The target was the cyclin N-terminal domain of human Cyclin-F. Its binding site spanned several helices and an adjoining loop, a surface that mixes exposed hydrophobic side chains with charged and polar ones. The binder was an antibody Fv.

Target sequence: QASQAVSKQQVFSVQKGLNDTMRYILIDWLVEVATMKDFTSLCLHLTVECVDRYLRRRLVPRYRLQLLGIACMVICTRFISKEILTIREAVWLTDNTYKYEDLVRMMGEIVSALEGKI

Starting design: VH: QVQLQQSGPRLVRPSQTLSLTCAISGDPIDDFFVSYSWIRQSPSRGLEWLGRTYMWFTWVNDYAVSVKSRITVNPDTSRNQFTLQLNSVTPEDTALYYCARRGSRAKRKPGNFAYWGQGTLVTVSS VL: QSALTQPASVSGSPGQSITISCTGTSSDVFGFGFISWYQQHPDKAPKVLLYEVSKRRSGVSSRFSGSKSGNTASLTISGLQAEDQADYHCSSHSPKSYRVFGGGTKLTVL

Folding the sequences together gives this model.
Amino acid sequence: QASQAVSKQQVFSVQKGLNDTMRYILIDWLVEVATMKDFTSLCLHLTVECVDRYLRRRLVPRYRLQLLGIACMVICTRFISKEILTIREAVWLTDNTYKYEDLVRMMGEIVSALEGKI
Amino acid sequence: QVQLQQSGPRLVRPSQTLSLTCAISGDPIDDFFVSYSWIRQSPSRGLEWLGRTYMWFTWVNDYAVSVKSRITVNPDTSRNQFTLQLNSVTPEDTALYYCARRGSRAKRKPGNFAYWGQGTLVTVSS
Amino acid sequence: QSALTQPASVSGSPGQSITISCTGTSSDVFGFGFISWYQQHPDKAPKVLLYEVSKRRSGVSSRFSGSKSGNTASLTISGLQAEDQADYHCSSHSPKSYRVFGGGTKLTVL
Repeated sequence: QASQAVSKQQVFSVQKGLNDTMRYILIDWLVEVATMKDFTSLCLHLTVECVDRYLRRRLVPRYRLQLLGIACMVICTRFISKEILTIREAVWLTDNTYKYEDLVRMMGEIVSALEGKI
Repeated sequence: QVQLQQSGPRLVRPSQTLSLTCAISGDPIDDFFVSYSWIRQSPSRGLEWLGRTYMWFTWVNDYAVSVKSRITVNPDTSRNQFTLQLNSVTPEDTALYYCARRGSRAKRKPGNFAYWGQGTLVTVSS
Repeated sequence: QSALTQPASVSGSPGQSITISCTGTSSDVFGFGFISWYQQHPDKAPKVLLYEVSKRRSGVSSRFSGSKSGNTASLTISGLQAEDQADYHCSSHSPKSYRVFGGGTKLTVL
């Protein structure tokens, strides 16, 4: 119980205005995306790990939280899935909240923040 | 059950601001995975999406390029409604205006306009 | 001018099957999962029939089906009935305006 509480606080230590409820909602949505695209549970777990690693390193405004989540999935499918999540699909899945270029930029920021260690 | 009820004036003079309100019942306006839009219909242009507002971690507004310089869509959580303001109207803005609710592609709320207001015919004329 | 082109009108007799086409001018308009179809009776708001090309909204008859090939989507109505007489609109994503609608097709049941 104590170690779980410490883990949650570590994920949000650099954040302003993000909380565990928002992360849960994001993950729930990513589960739906993975189910829709028939991605493996491994793909989903690596995506969530990627989100959490990024959140520990960079401030993320609320309006970019969904962008972070789907961009992590785009990256992770390229390493472990037979079928990738394309950038155009990712934009569509956010109901076009973000542009294609926003996705590309976010992917670059993720790779940079994680030093390429996906 | 979700219902959308529109209100607002039906006659607006050129150069004035067109203002419409859409009241939502059966669901809160700040519910995740839904968005609220204004869509208009005219014989010459058919159905035309104008703009939307929604709460997805934060409030987001998004507007059609054709009206972006003149349009504002505002949510009001205390009244559970959202408004359309379209500035500097001309007779070309005469149309049947609808508000509509769209899911944002979560399983429970697929991406389509399933709920529509009753429509408000707005005439822009001297 | 809409980026989605539909025939202005289509007609059929009761019991027949008819198809309404919706053709985009760019593959970006017809990207993955963007196509929806709406039915509109006179003086009524549009009612969604299909979304994501071929998925039926809950409560929509299985007589309505959808498909896509290249830049053309199709709505097929089998077993045509008098109440199917209405306007039909396709809709897709637009990079500039989020959603774009076709010009609509008036279906007449003879």

All structures and binding effects here were predicted by assessing modelled interfaces, and none was measured. Numbering is sequential along each chain and follows no antibody scheme. Binder residues carry VH or VL, and residues without a prefix belong to the target. Each candidate was built on and compared with the working design, the best up to that point.

## Candidate 1

The first candidate was VL D28Q + VL G33V + VL F34I. Originally, VL D28 formed a salt bridge with R88, VL G33 grazed W92, and VL F34 lay against W92. This binder was predicted to bind more weakly than the starting design and was dropped.

The valine reached R88 and the isoleucine stayed on W92, but the glutamine found no lasting partner. Losing the charge pair or the aromatic ring may explain the decline.

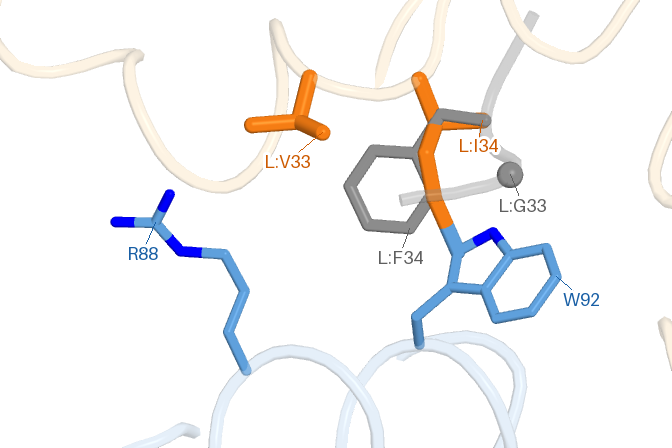
VL F34I and VL G33V are shown near R88 and W92, with old side chains in gray, new ones in orange and target residues in blue. Dashes in these pictures mark polar contacts in a single prediction; the description keeps to bonds found in a majority of the models.

## Candidate 2

Next came VH F32Y + VH R105A + VL F34Y. VH F32 had rested on I25 and VL F34 on W92, while VH R105 paired with D95 and hydrogen-bonded to the W92 backbone. The combination produced tighter predicted binding and became the working design.

Both tyrosines kept the old ring contacts, and VL Y34 added a hydrogen bond to N96. The alanine touched W92 but gave up the arginine's polar bonds. The new hydrogen bond may have helped, though no substitution was tested alone.

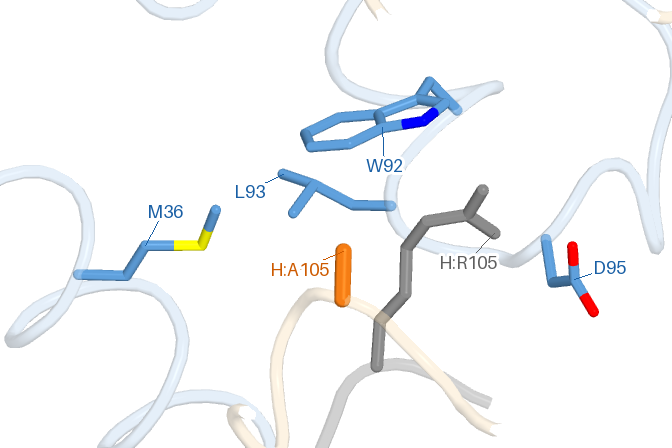
VH R105A is shown with M36, W92, L93 and D95.

## Candidate 3

In VL F30V + VL G31S + VL H93Q, only the histidine had held a steady target contact, against N96. The variant was predicted to bind about equally well, so the working design stood.

The valine and serine also stayed off the target, which probably explains why they were tolerated. The glutamine only brushed W92 and N96.

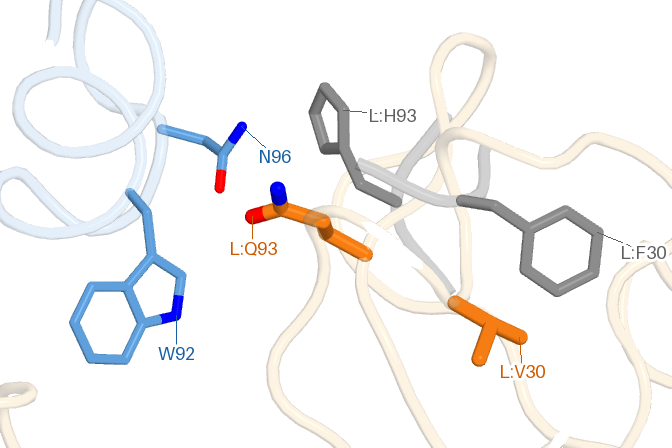
VL H93Q and VL F30V are shown with W92 and N96.

## Candidate 4

VL H93N replaced the same histidine beside N96 with a short amide. With it in place, predicted binding probably fell, and it was not kept.

The asparagine scarcely reached N96. Elsewhere, VH F33 left I25 and VH K107 lost a salt bridge to the target's D28. Asparagine may be too short here, although those distant shifts cloud the explanation.

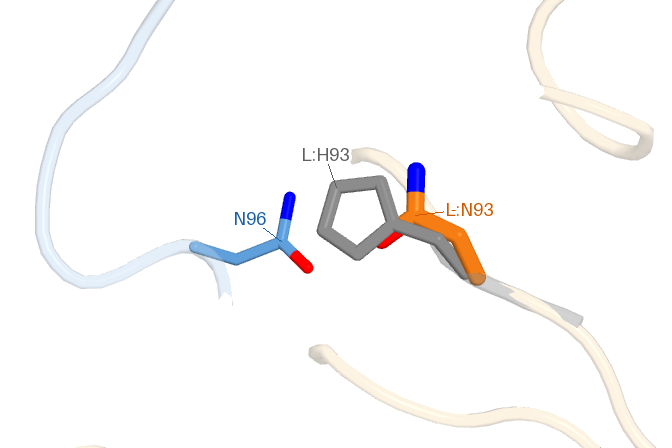
VL H93N is shown beside N96.

## Candidate 5

VL H93Q was then evaluated alone, again removing the ring that lay against N96. This binder was predicted to bind about as strongly as the working design, which was retained.

As before, the glutamine skimmed W92 and N96. Being one methylene longer than asparagine, it may have filled the histidine's space more adequately.

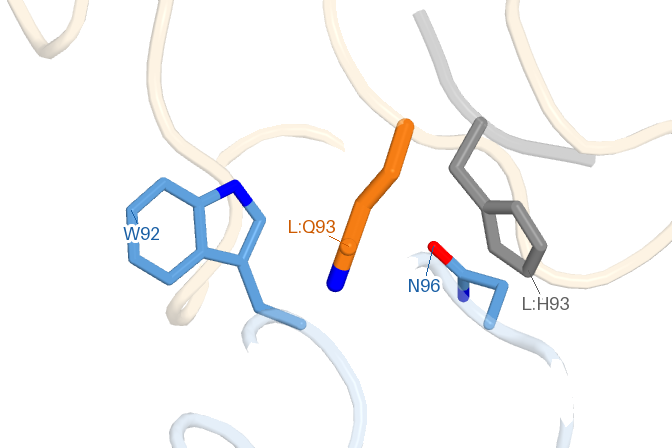
VL H93Q is shown beside W92 and N96.

## Candidate 6

VH A106K + VL Y34L + VL H93S altered an alanine on W29, a tyrosine that touched W92 and hydrogen-bonded to N96, and the histidine against N96. The result was weaker predicted binding, and the set was discarded.

The lysine reached M36 and L93, but the leucine held only W92 and the serine had no stable contact. Withdrawing both VL side chains from N96 was a plausible cause.

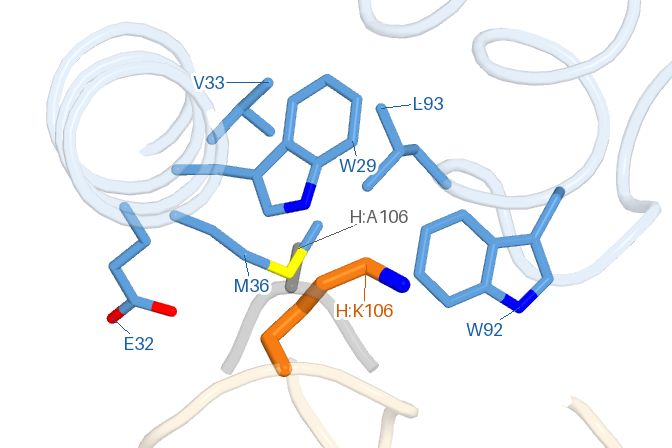
VH A106K is shown among W29, E32, V33, M36, W92 and L93.

## Candidate 7

VH W56H shrank a tryptophan that leaned on Q66 and hydrogen-bonded to Q66 and Y98. The variant was predicted to bind the target better and became the working design.

Histidine preserved those hydrogen bonds and also settled against Y63 and T97. The smaller ring apparently fitted this partly polar spot more closely while still offering nitrogen for bonding. As the only substitution, it could be credited with the gain.

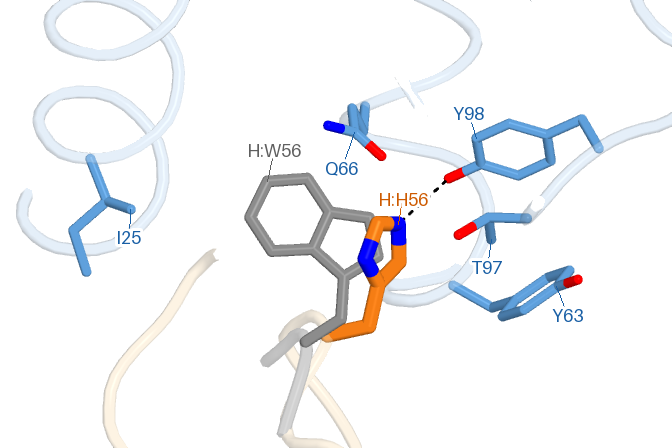
VH W56H is shown with I25, Y63, Q66, T97 and Y98.

## Candidate 8

Before VH T58W + VH K107N + VL R99Y, the threonine touched R62, the lysine had no steady partner, and the arginine formed a salt bridge with D95. With these substitutions in place, predicted binding stayed level, and none was carried forward.

The tryptophan lay on Y63, the asparagine bonded to E32 through its backbone, and the tyrosine hydrogen-bonded to D95. Meanwhile, VH H56 lost its Y63 contact and its bond to Y98, so gains and losses may have cancelled.

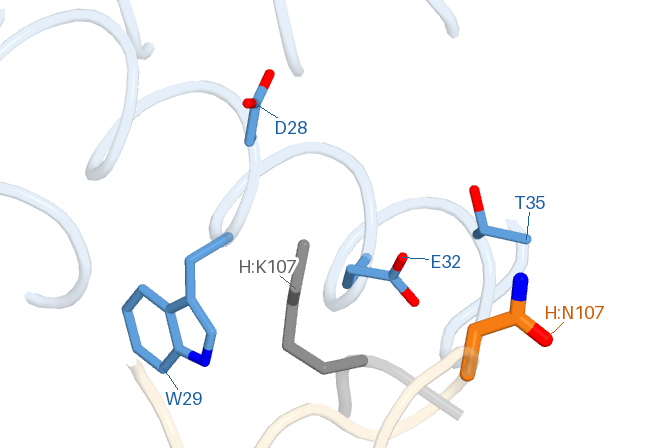
VH K107N is shown with the target's D28, W29, E32 and T35.

## Candidate 9

VL D28M changed an aspartate that by now had no persistent target contact. This binder was expected to bind about as strongly as the working design and was set aside.

Methionine lay against R88, but a nonpolar contact with a flexible, charged side chain may be worth little. An added contact need not improve a design.

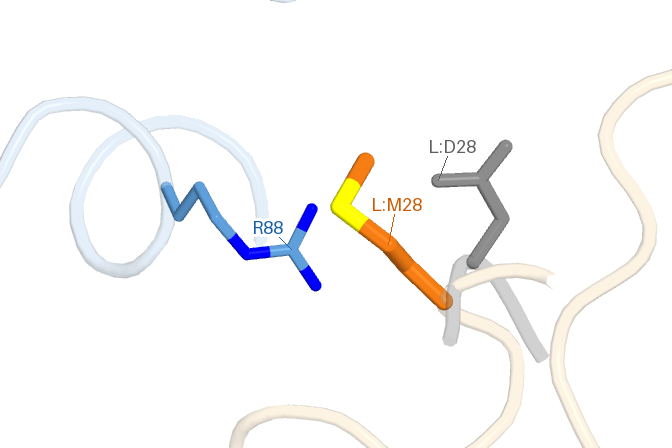
VL D28M is shown beside R88.

## Candidate 10

VH S35H enlarged a serine that only just reached D95. It produced weaker computed binding and was rejected.

The histidine pressed against D95, while VH R52 lost its salt bridge to that aspartate and VH Y54 lost its hydrogen bond to T97. The extra bulk probably disturbed a polar network that depended on precise spacing.

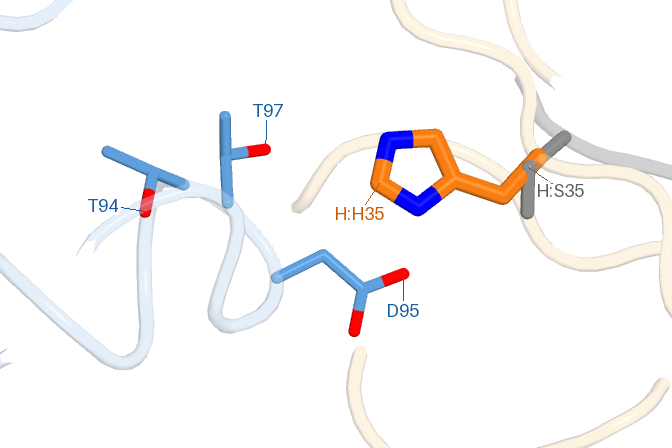
VH S35H is shown with T94, D95 and T97.

## Candidate 11

VH F33L removed a ring that spanned I25 and W29. The variant was predicted to bind worse, leaving the working design unchanged.

Leucine retained W29 but no longer reached I25. Hydrophobicity alone seemed insufficient, perhaps because covering both residues took the length and flat face of phenylalanine.

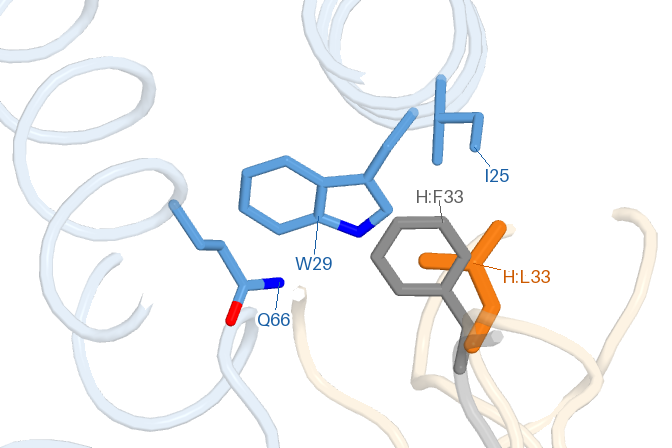
VH F33L is shown with I25, W29 and Q66.

## Candidate 12

VH H56F replaced the histidine that sat against Y63, Q66 and T97 and hydrogen-bonded to Q66 and Y98. With phenylalanine in place, modelled binding probably fell, so histidine stayed.

The new ring touched only Q66. Phenylalanine has no polar side-chain atoms, and the lost hydrogen bonds suggest that this position needed more than an aromatic shape.

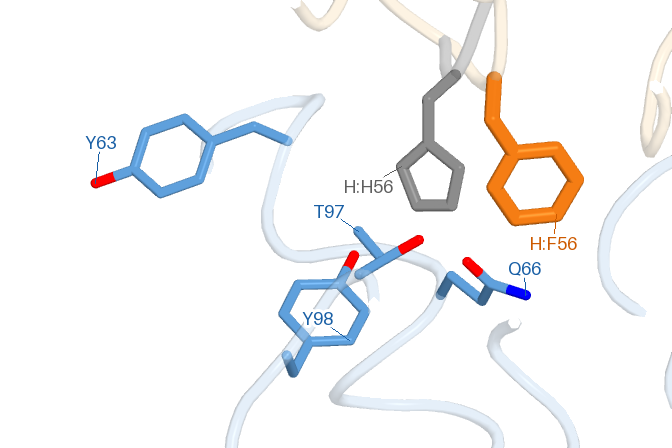
VH H56F is shown with Y63, Q66, T97 and Y98.

## Candidate 13

VH H56L + VH F57M + VL E52I was evaluated next. The histidine had bonded to Q66 and Y98, VH F57 had nestled among M22, I25, L26, R62 and L65, and VL E52 had touched W92. This binder was predicted to bind far more weakly and was dropped.

The Fv shifted on the target. The leucine met Y63, T97 and Y98 without hydrogen bonds, the methionine touched only Y63, and the isoleucine moved to M36. Removing a hydrophobic anchor together with neighbouring polar bonds probably unseated the binder.

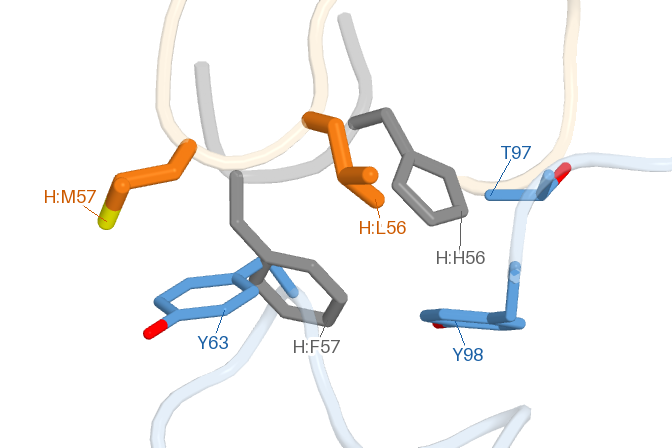
VH H56L and VH F57M are shown with Y63, T97 and Y98, with the old binder overlaid on the new pose.

## Candidate 14

VH Y32E + VH F57W + VL Y34W changed the rings that lay on I25, in the hydrophobic patch around L26, and on W92, respectively. What emerged was weaker predicted binding, and the working design was kept.

The Fv adopted a different pose, with VH E32 paired to R62, VH W57 on Y63, and VL W34 on M36 and L93. Tryptophan may have been too large for the place VH F57 occupied, but the rearrangement prevented assigning blame.

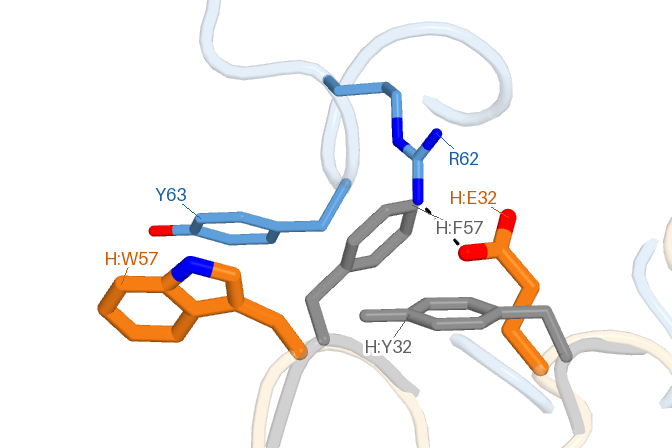
VH F57W and VH Y32E are shown with R62 and Y63, with the old binder overlaid on the new pose.

## Candidate 15

In VH F33I + VL F32D + VL Y34F, the first of the old residues had covered I25 and W29, the second R88, E89 and W92, and the third W92. The variant was predicted to bind far worse and was discarded.

VL F34 still met W92, but neither the isoleucine nor the aspartate held a contact. Stripping aromatic packing from separate patches was the likely cost, and E89 may also have repelled the aspartate.

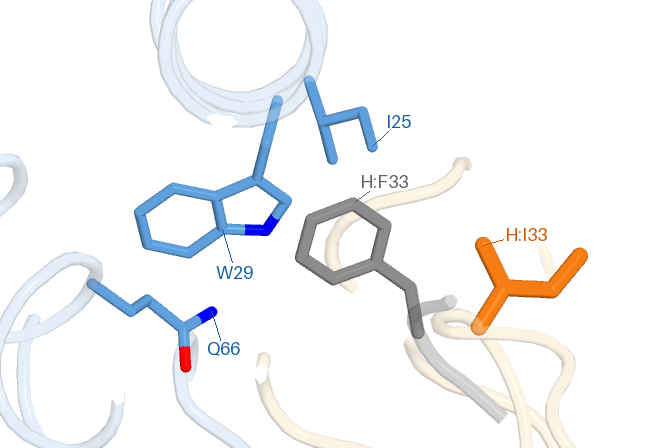
VH F33I is shown with I25, W29 and Q66.

## Candidate 16

VH H56N + VL H93Q + VL R99Y replaced the histidine bonded to Q66 and Y98, the histidine then bonded to N96, and the arginine paired with D95. With these in place, predicted binding rose, and this became the working design.

The asparagine kept only the bond to Y98. The glutamine now hydrogen-bonded to D95, N96 and the W92 backbone, while the tyrosine lay against D95 and bonded to it. Both VL substitutions had appeared separately in candidates that changed little, so this richer network may have depended on the combination.

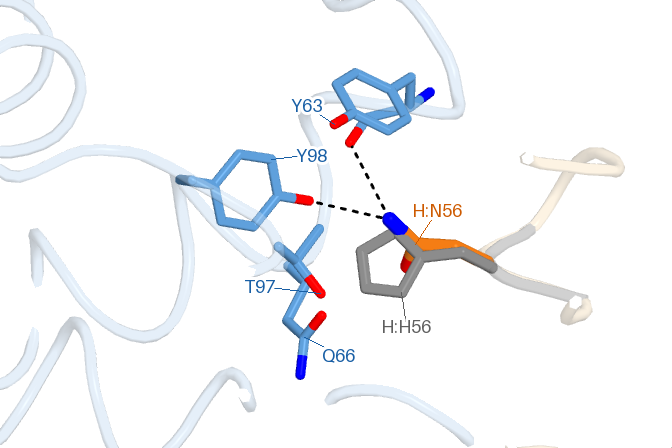
VH H56N is shown with Y63, Q66, T97 and Y98.

## Candidate 17

VH A105P + VL Q93Y + VL S94A altered an alanine grazing W29 and E32, the glutamine bonded to W92, D95 and N96, and a serine whose backbone bonded to N96. This binder was predicted to bind about as strongly as the working design and was not adopted.

The proline rested on W92 and D95. The tyrosine kept the glutamine's packing but bonded only to D95, and VL A94 lost contact. New packing may have offset the missing hydrogen bonds.

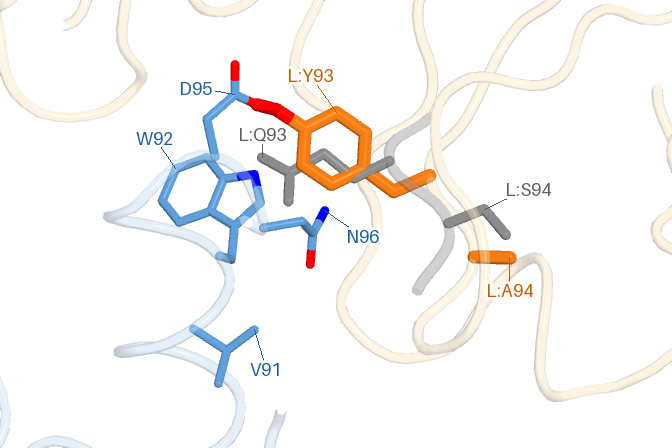
VL Q93Y and VL S94A are shown with V91, W92, D95 and N96.

## The final design and what the target favors

Candidate 16 was the best overall, with far stronger predicted binding than the start and a confidently modelled interface. It carried VH F32Y + VH W56N + VH R105A + VL F34Y + VL H93Q + VL R99Y.

Final sequence: VH: QVQLQQSGPRLVRPSQTLSLTCAISGDPIDDYFVSYSWIRQSPSRGLEWLGRTYMNFTWVNDYAVSVKSRITVNPDTSRNQFTLQLNSVTPEDTALYYCARRGSAAKRKPGNFAYWGQGTLVTVSS VL: QSALTQPASVSGSPGQSITISCTGTSSDVFGFGYISWYQQHPDKAPKVLLYEVSKRRSGVSSRFSGSKSGNTASLTISGLQAEDQADYHCSSQSPKSYYVFGGGTKLTVL

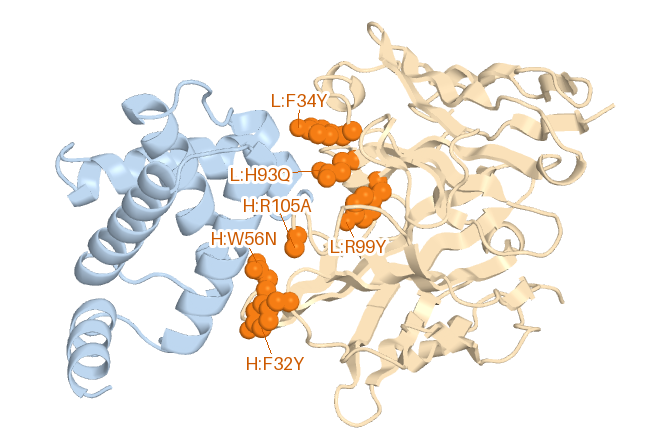
The final complex is shown with the target in pale blue, the binder in pale orange, and side chains that differ from the start as orange spheres.

The predictions favored aromatic rings over the target's helices. VH F57 occupied the patch formed by M22, I25, L26, R62 and L65, VH F33 bridged I25 and W29, and VH Y32 added cover on I25. VL F32 lay across R88 and E89, with VL Y34 on W92. The evidence was cleanest for VH F33, the only one of these changed alone.

Around the loop from D95 to Y98, the predictions favored hydrogen bonding. VH position 56 suited a compact polar residue able to reach Y98, either histidine or, in the final combination, asparagine. VH R52 and VH R102 supplied positive charge to D95, VH Y54 bonded to T97, and VL Q93 with VL Y99 extended the network around D95 and N96. On the helix bearing E32, VH K107 and VH R108 added further polar contacts.

The predictions argued against trading the anchoring phenylalanines for aliphatic or acidic residues, making VH position 56 nonpolar, crowding D95 from VH position 35 and, less certainly, enlarging VH F57 or shortening VL position 93. They favored a binder that kept its rings seated while building hydrogen bonds around the target's loop.